User: The target is a cysteine-rich CPCC domain-containing protein from Actinomycetes.

Target sequence: MSFYPCPCCGRLVHEAPPGSFQICPVCGWEDDLVQLRWPGVSGANRCSLIEAQRLYWEAGVADPKFVPKVRFPNESWPLEAAFRVVIPEFDDFESDGVMEMEWPEDRTRLYWWRPSFWRRSRGGADSEA

Starting binder: QFFEFYKKYTSLRKYYDDITDPEEKEKLLQDLIELYEEFTKEMEENPKLSKTERIEYEALKKSIRRFLARLLSQ

The predicted pose of the binder on its target:
Amino acid sequence: MSFYPCPCCGRLVHEAPPGSFQICPVCGWEDDLVQLRWPGVSGANRCSLIEAQRLYWEAGVADPKFVPKVRFPNESWPLEAAFRVVIPEFDDFESDGVMEMEWPEDRTRLYWWRPSFWRRSRGGADSEA
Amino acid sequence: QFFEFYKKYTSLRKYYDDITDPEEKEKLLQDLIELYEEFTKEMEENPKLSKTERIEYEALKKSIRRFLARLLSQ
């Protein structure tokens, strides 16, 4: 269970921290740290993270052309608890490609669905000092 | 440095998928090989990176090599 989530499908598939460029065996997303920080840009993956999430989650409902790569049915990579897709109107991401701040030392703080998301308390009480 | 190589790599990678001319594909393959060699040299000559950044540079290098290996096996 000490795996890292794929940011497209939320499955705990990666043995390395975000930015490994490993390819998710469930949805095919290549783990590109730049596309995690700026989920609206293209990168190692042709589509953005936001676009890939839309395709995967919609296609996983109906379209066999986009069915995730299937491990045998007894294979399980659990979905991370509380995982959700990016909601651009709600999640506080930087403008595409704009580096307002240095990278968080712990790259997992880029995971927007977690309480530890690096921008969650950016402008508030500045209490993390 | 990282971003310069990252952008060159991702641009060449995307362009490769869009072309059909064998001569253009061969030229692009050579550009990717040169990029891989340049990136490797830059990593060796500029090592003042945090442990996290070094891991990320190594990951990008692996991504480039994997893409090249796929192309060379076609």

Reply: All structures and outcomes here are computed, not measured, so real binding may differ.

User: What does R13T/K14E do to the starting binder?

Reply: Predicted binding is weaker. Binder R13, in the first helix, forms a salt bridge with target E30, which the short, neutral threonine loses. E14, like the lysine before it, only grazes target R46. The lost bridge is a plausible cause, though the mutations are not tested separately.

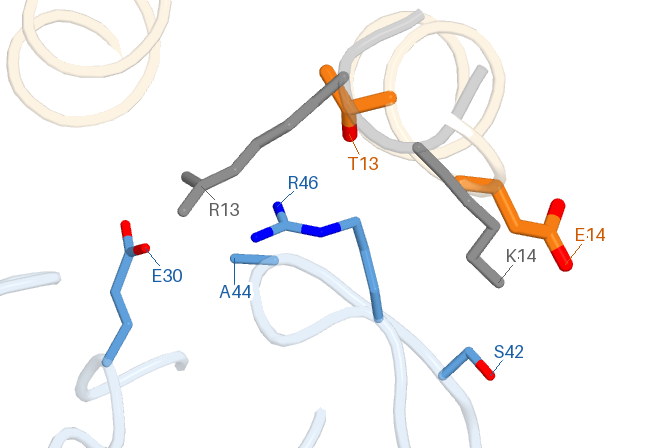
R13T/K14E near target E30, S42, A44 and R46, with old side chains gray, new ones orange and target residues blue. The close-ups each come from a single predicted structure, whose polar contacts are dashed; some don't hold up in repeat predictions, and the text doesn't count them.

User: How about R13N/A59Y?

Reply: This design is predicted to bind far worse, with no reliable placement on the target. It removes the arginine that pairs with target E30 and puts a large ring in the third helix, where A59 rests against target S20. Either change could be responsible.

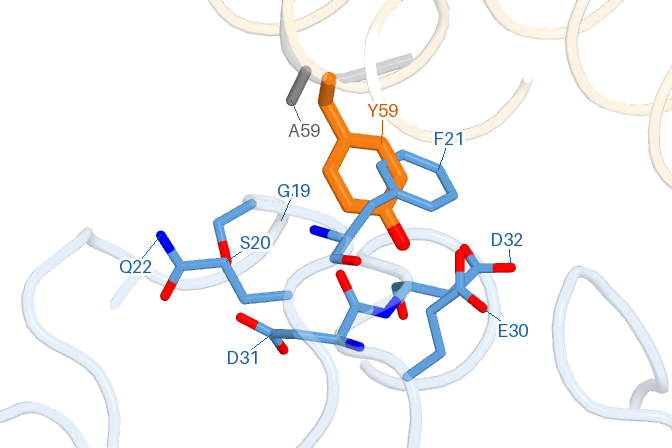
A59Y laid onto the earlier pose, near target G19, S20 and F21.

User: And Y6H?

Reply: Predicted binding is essentially unchanged. In the first helix, Y6 lies against target F21, D32 and V34 and hydrogen-bonds to D32. Histidine keeps all of this, suggesting that either polar ring can serve. The starting binder remains the current lead.

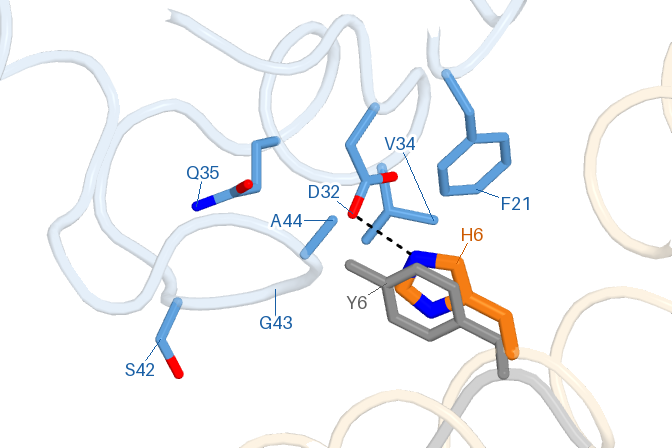
Y6H with target F21, D32 and V34.

User: What happens with P22E?

Reply: Predicted affinity stays about the same. This position is in the binder's second helix, and neither proline nor glutamate makes lasting contact with the target. The mutation is not kept.

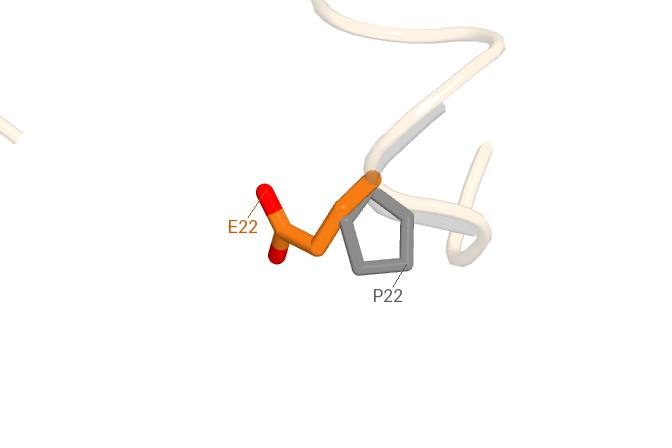
P22E, with no target residue close enough to draw.

User: What about A59F/S63V?

Reply: Predicted binding is greatly reduced, and no dependable pose emerges. In the current lead, A59 touches target S20, while S63 lies against target F21 and hydrogen-bonds to E30. Phenylalanine adds bulk and valine removes the hydroxyl, but their effects cannot be separated.

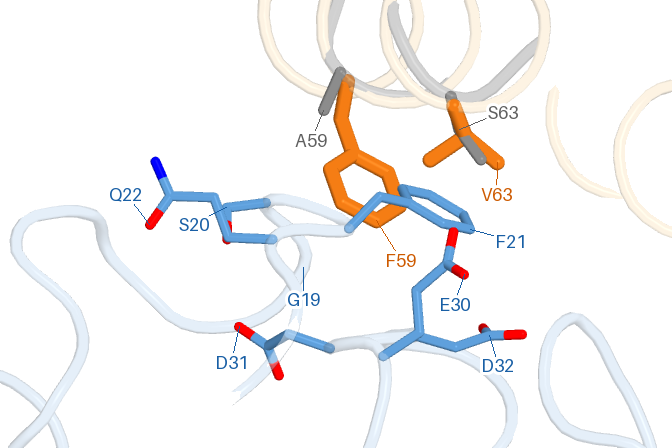
A59F/S63V laid onto the earlier pose, near target S20, F21 and E30.

User: What does E56W do?

Reply: It leaves predicted binding about where it was. E56, in the third helix, touches target L33 and forms a salt bridge with R107. Tryptophan gives up the bridge but lies against target L33, W103 and R107, so the added nonpolar contact may just offset the loss. It is not carried forward.

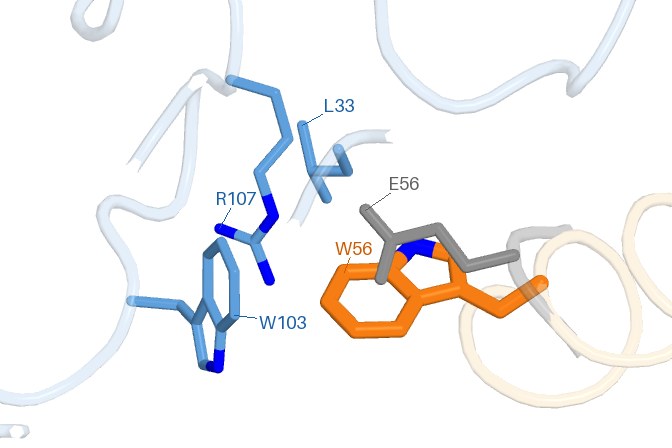
E56W with target L33, W103 and R107.

User: And E56M?

Reply: This mutation is predicted to stabilize the complex. Methionine also gives up the bridge to target R107, keeping L33 and reaching W103. A flexible nonpolar chain may fit between them more comfortably than a rigid ring. Elsewhere, binder A59 gains contact with target F21, S63 and R66 lose their bonds to target E30, and R66 hydrogen-bonds to the target's S20 backbone. The E56M design becomes the current lead.

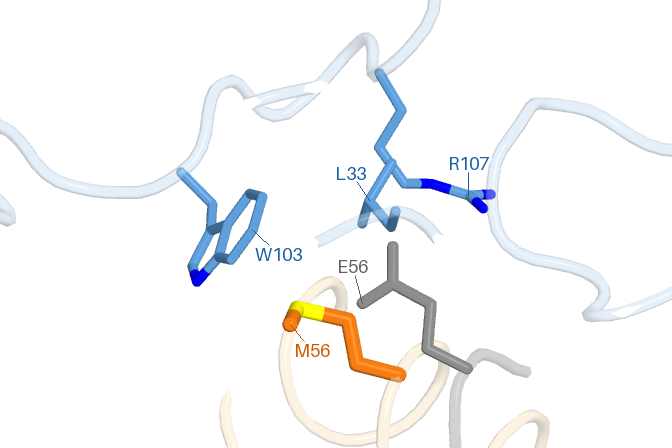
E56M with target L33, W103 and R107.

User: How does L60Y fare on that background?

Reply: Predicted affinity is much lower. L60, in the third helix, sits against target F21. Tyrosine touches target V34 instead, and binder Y6 loses its own contact with F21. The larger ring probably disrupts the fit around that phenylalanine.

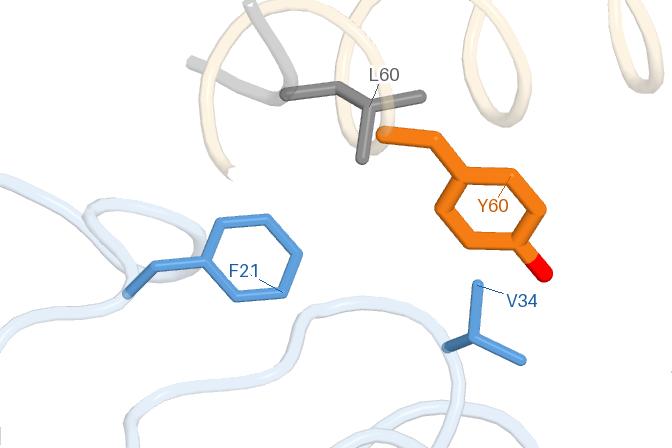
L60Y with target F21 and V34.

User: What about R13H/T52Q?

Reply: The pair is predicted to destabilize the complex substantially. In the current lead, R13 bridges to target E30, touches A44 and hydrogen-bonds to its backbone. Histidine retains only a hydrogen bond to E30. In the third helix, T52 just brushes the target, whereas glutamine contacts target W103 and E105 and bonds to the W103 backbone. Those gains may not make up for losing the arginine, though neither mutation is isolated.

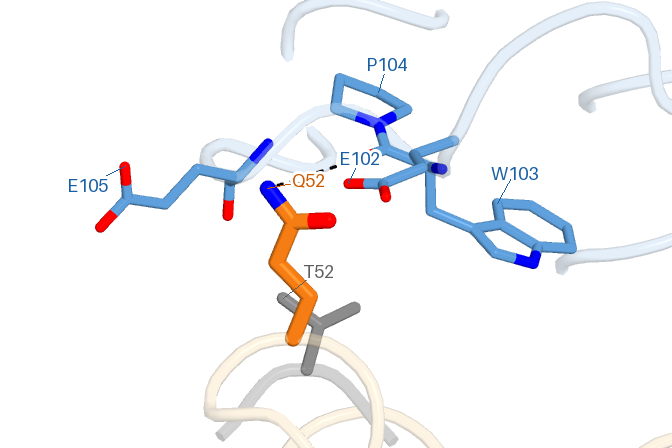
T52Q with target E102, W103, P104 and E105.

User: And F3Y/Y6M?

Reply: Predicted binding is far weaker, and the binder cannot be placed with confidence. F3, in the first helix, lies against target V34, W38 and W103. The design adds a hydroxyl at that nonpolar patch and removes the Y6 ring with its hydrogen bond to target D32. Either could be costly.

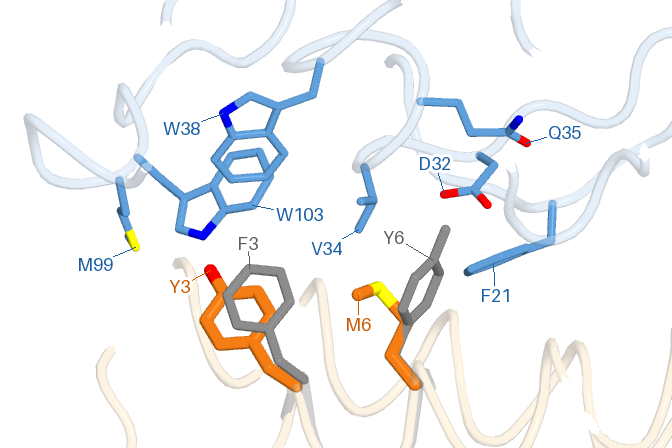
F3Y/Y6M laid onto the earlier pose, near target F21, D32, V34 and W38.

User: What does A59V do?

Reply: It is predicted to bind much worse. Valine keeps alanine's contact with target F21 and adds G19, while binder R13 stops resting against target A44. There seems to be little room here, which would also fit the designs carrying tyrosine or phenylalanine at 59. Valine also suits a helix less well than alanine.

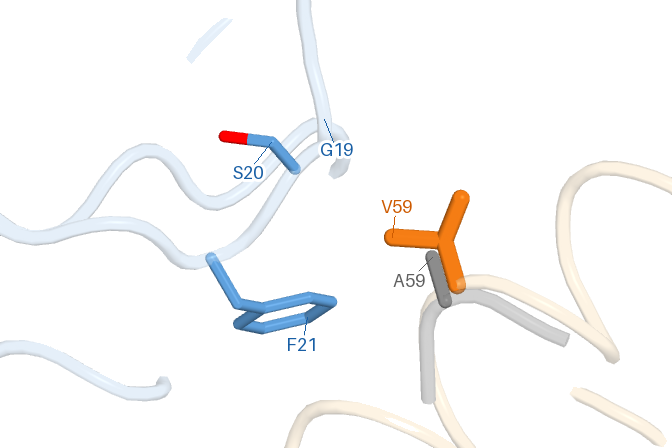
A59V with target G19, S20 and F21.

User: How about R66Y?

Reply: Predicted binding is reduced. From the third helix, R66 hydrogen-bonds to the backbone of target S20. Tyrosine finds no stable partner, and binder Y6 loses contact with target F21. Arginine's long, flexible hydrogen-bond donor appears better suited to this spot.

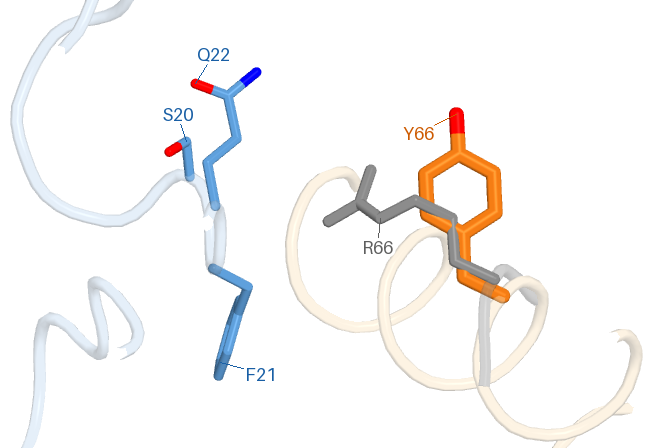
R66Y with target S20, F21 and Q22.

User: What happens with F3L/K14R?

Reply: Predicted affinity is higher. Leucine keeps the contacts with target V34 and W38 but lets go of W103. K14 merely rests against target R46, while arginine also hydrogen-bonds to target S42 and the G43 backbone, despite the nearby positive charge of R46. These bonds could explain the gain, but leucine may contribute too. Both mutations join E56M in the current lead.

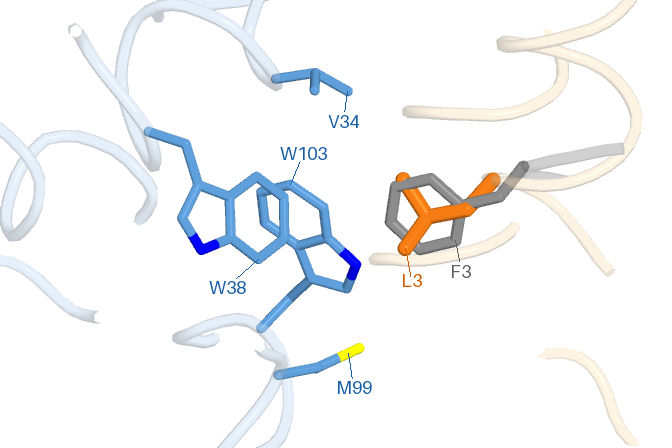
F3L with target V34, W38, M99 and W103.

User: And L60E?

Reply: The design is predicted to bind worse. Glutamate loses leucine's contact with target F21 and brings a negative charge close to target D32. The binder shifts, with L3 leaving target V34 and W38, and Y6 leaving F21. Together with L60Y, this suggests that position 60 needs a medium-sized nonpolar side chain.

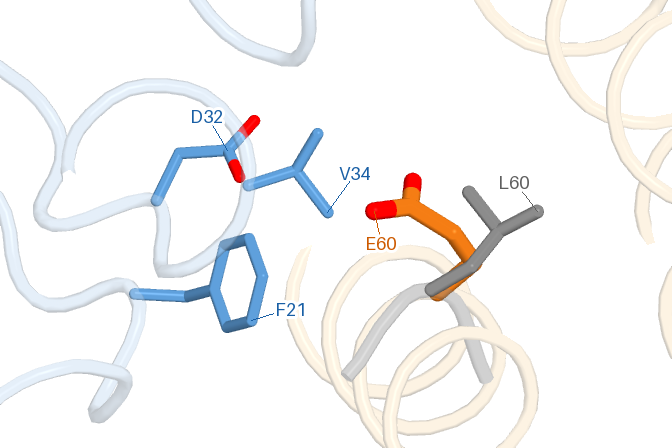
L60E near target F21, D32 and V34, with the old binder laid onto the new pose.

User: What about L3F/Y6Q?

Reply: Predicted binding drops sharply, leaving no trustworthy pose. Phenylalanine at 3 is compatible with earlier leads, so suspicion falls on glutamine, though it is not tested alone. It can hydrogen-bond, but lacks the ring that Y6 sets against target F21, D32 and V34.

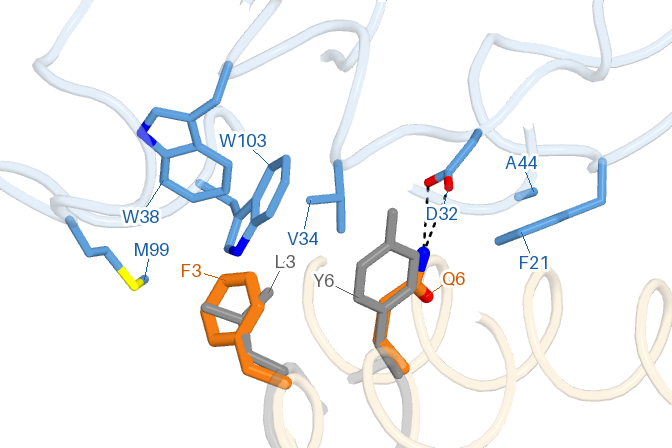
L3F/Y6Q near target F21, D32, V34 and W38.

User: What does T52H do?

Reply: Predicted binding is practically unchanged. Threonine only skims target W103, P104 and E105, whereas histidine touches E105 and hydrogen-bonds to its backbone. The contacts do not explain why this brings no gain, and the current lead keeps T52.

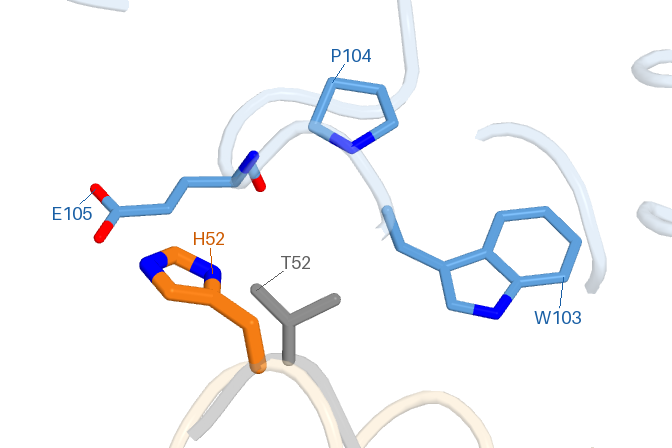
T52H with target W103, P104 and E105.

User: How about D18Q/S63D?

Reply: This pair is predicted to destabilize the complex severely. Binder D18, in the first helix, forms a salt bridge with target R46, while glutamine makes no lasting contact. D63 still touches target F21, as serine does, but puts a negative charge beside target E30. Both the lost attraction and the new repulsion may matter.

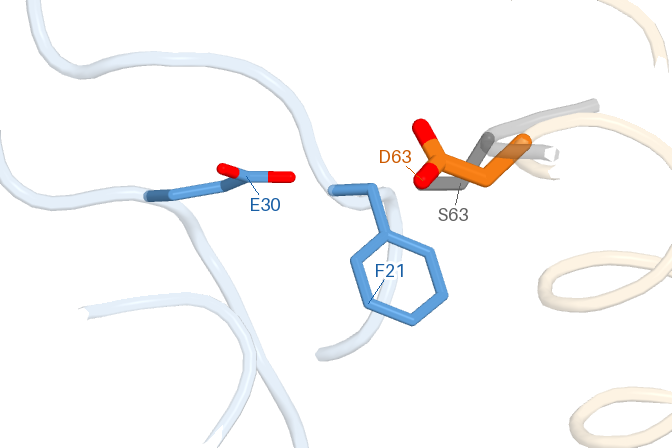
S63D with target F21 and E30.

User: And R14N/M56Y?

Reply: Predicted affinity is far lower. Asparagine keeps the bond to the target's G43 backbone but loses the one to S42, and binder R13 comes away from target A44. Tyrosine retains methionine's contacts with target L33 and W103, adding R107 and a bond to the P104 backbone. The weakened hold on the target loop around S42 may be the cause, but tyrosine cannot be ruled out.

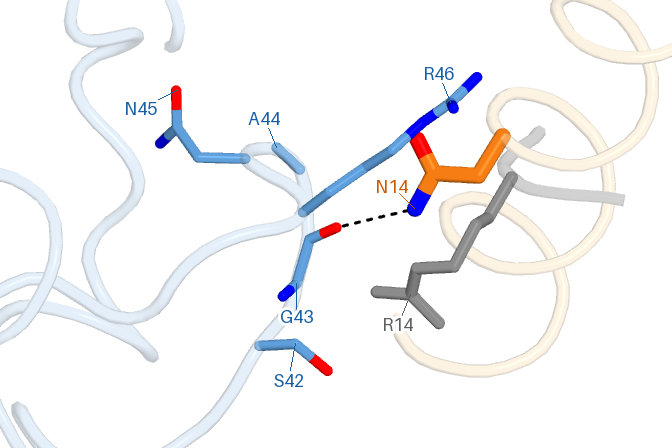
R14N with target S42, G43, A44, N45 and R46.

User: What happens with L3E?

Reply: Predicted binding is much weaker. Leucine covers target V34 and W38, while glutamate makes no consistent contact, and binder R13 loses its bond to the target's A44 backbone. A charged group is probably a poor match for this nonpolar patch.

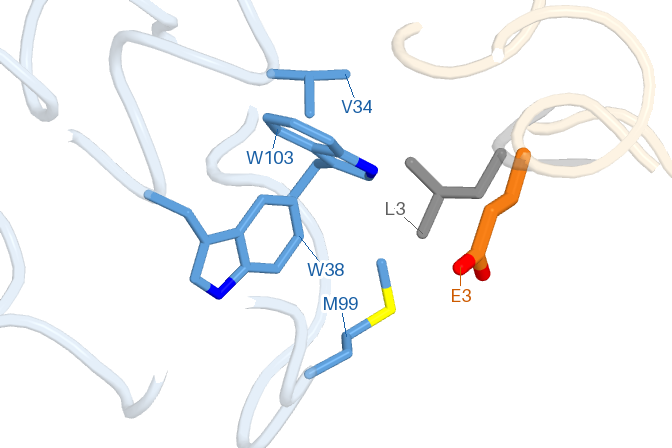
L3E with target V34, W38, M99 and W103.

User: Which design comes out best overall?

Reply: The one carrying F3L/K14R/E56M. It is predicted to bind better than the starting binder, and its interface is modelled with confidence.

Final sequence: QFLEFYKKYTSLRRYYDDITDPEEKEKLLQDLIELYEEFTKEMEENPKLSKTERIMYEALKKSIRRFLARLLSQ

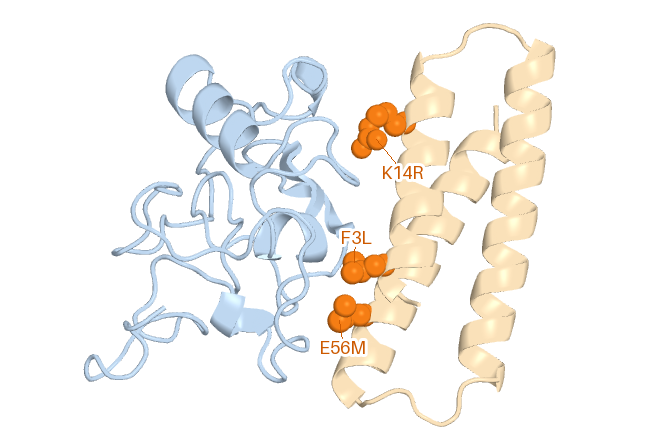
The final complex, with the target pale blue, the binder pale orange and the changed side chains as orange spheres.

User: What does this target want from a binder?

Reply: The predictions favor nonpolar contacts from the first and third helices, supported by polar ones. That means leucine or phenylalanine at binder position 3 against target V34 and W38, methionine at 56 against L33 and W103, and leucine at 60 against F21. Position 6 suits tyrosine or histidine, rings that cover target F21 and V34 while hydrogen-bonding to D32. Position 59 does best with a small alanine.

On the polar side, the best design has R13 reaching target E30 and A44, R14 bonding to S42 and G43, D18 pairing with R46, and a small, neutral S63 beside F21. Support for these is less direct, since they change only in paired mutations. Arginine is also preferred over tyrosine at binder position 66.

The predictions argue against extra bulk at binder positions 59 and 60, negative charge at 3, 60 and probably 63, and, more tentatively, losing the ring at 6 or the arginine at 13.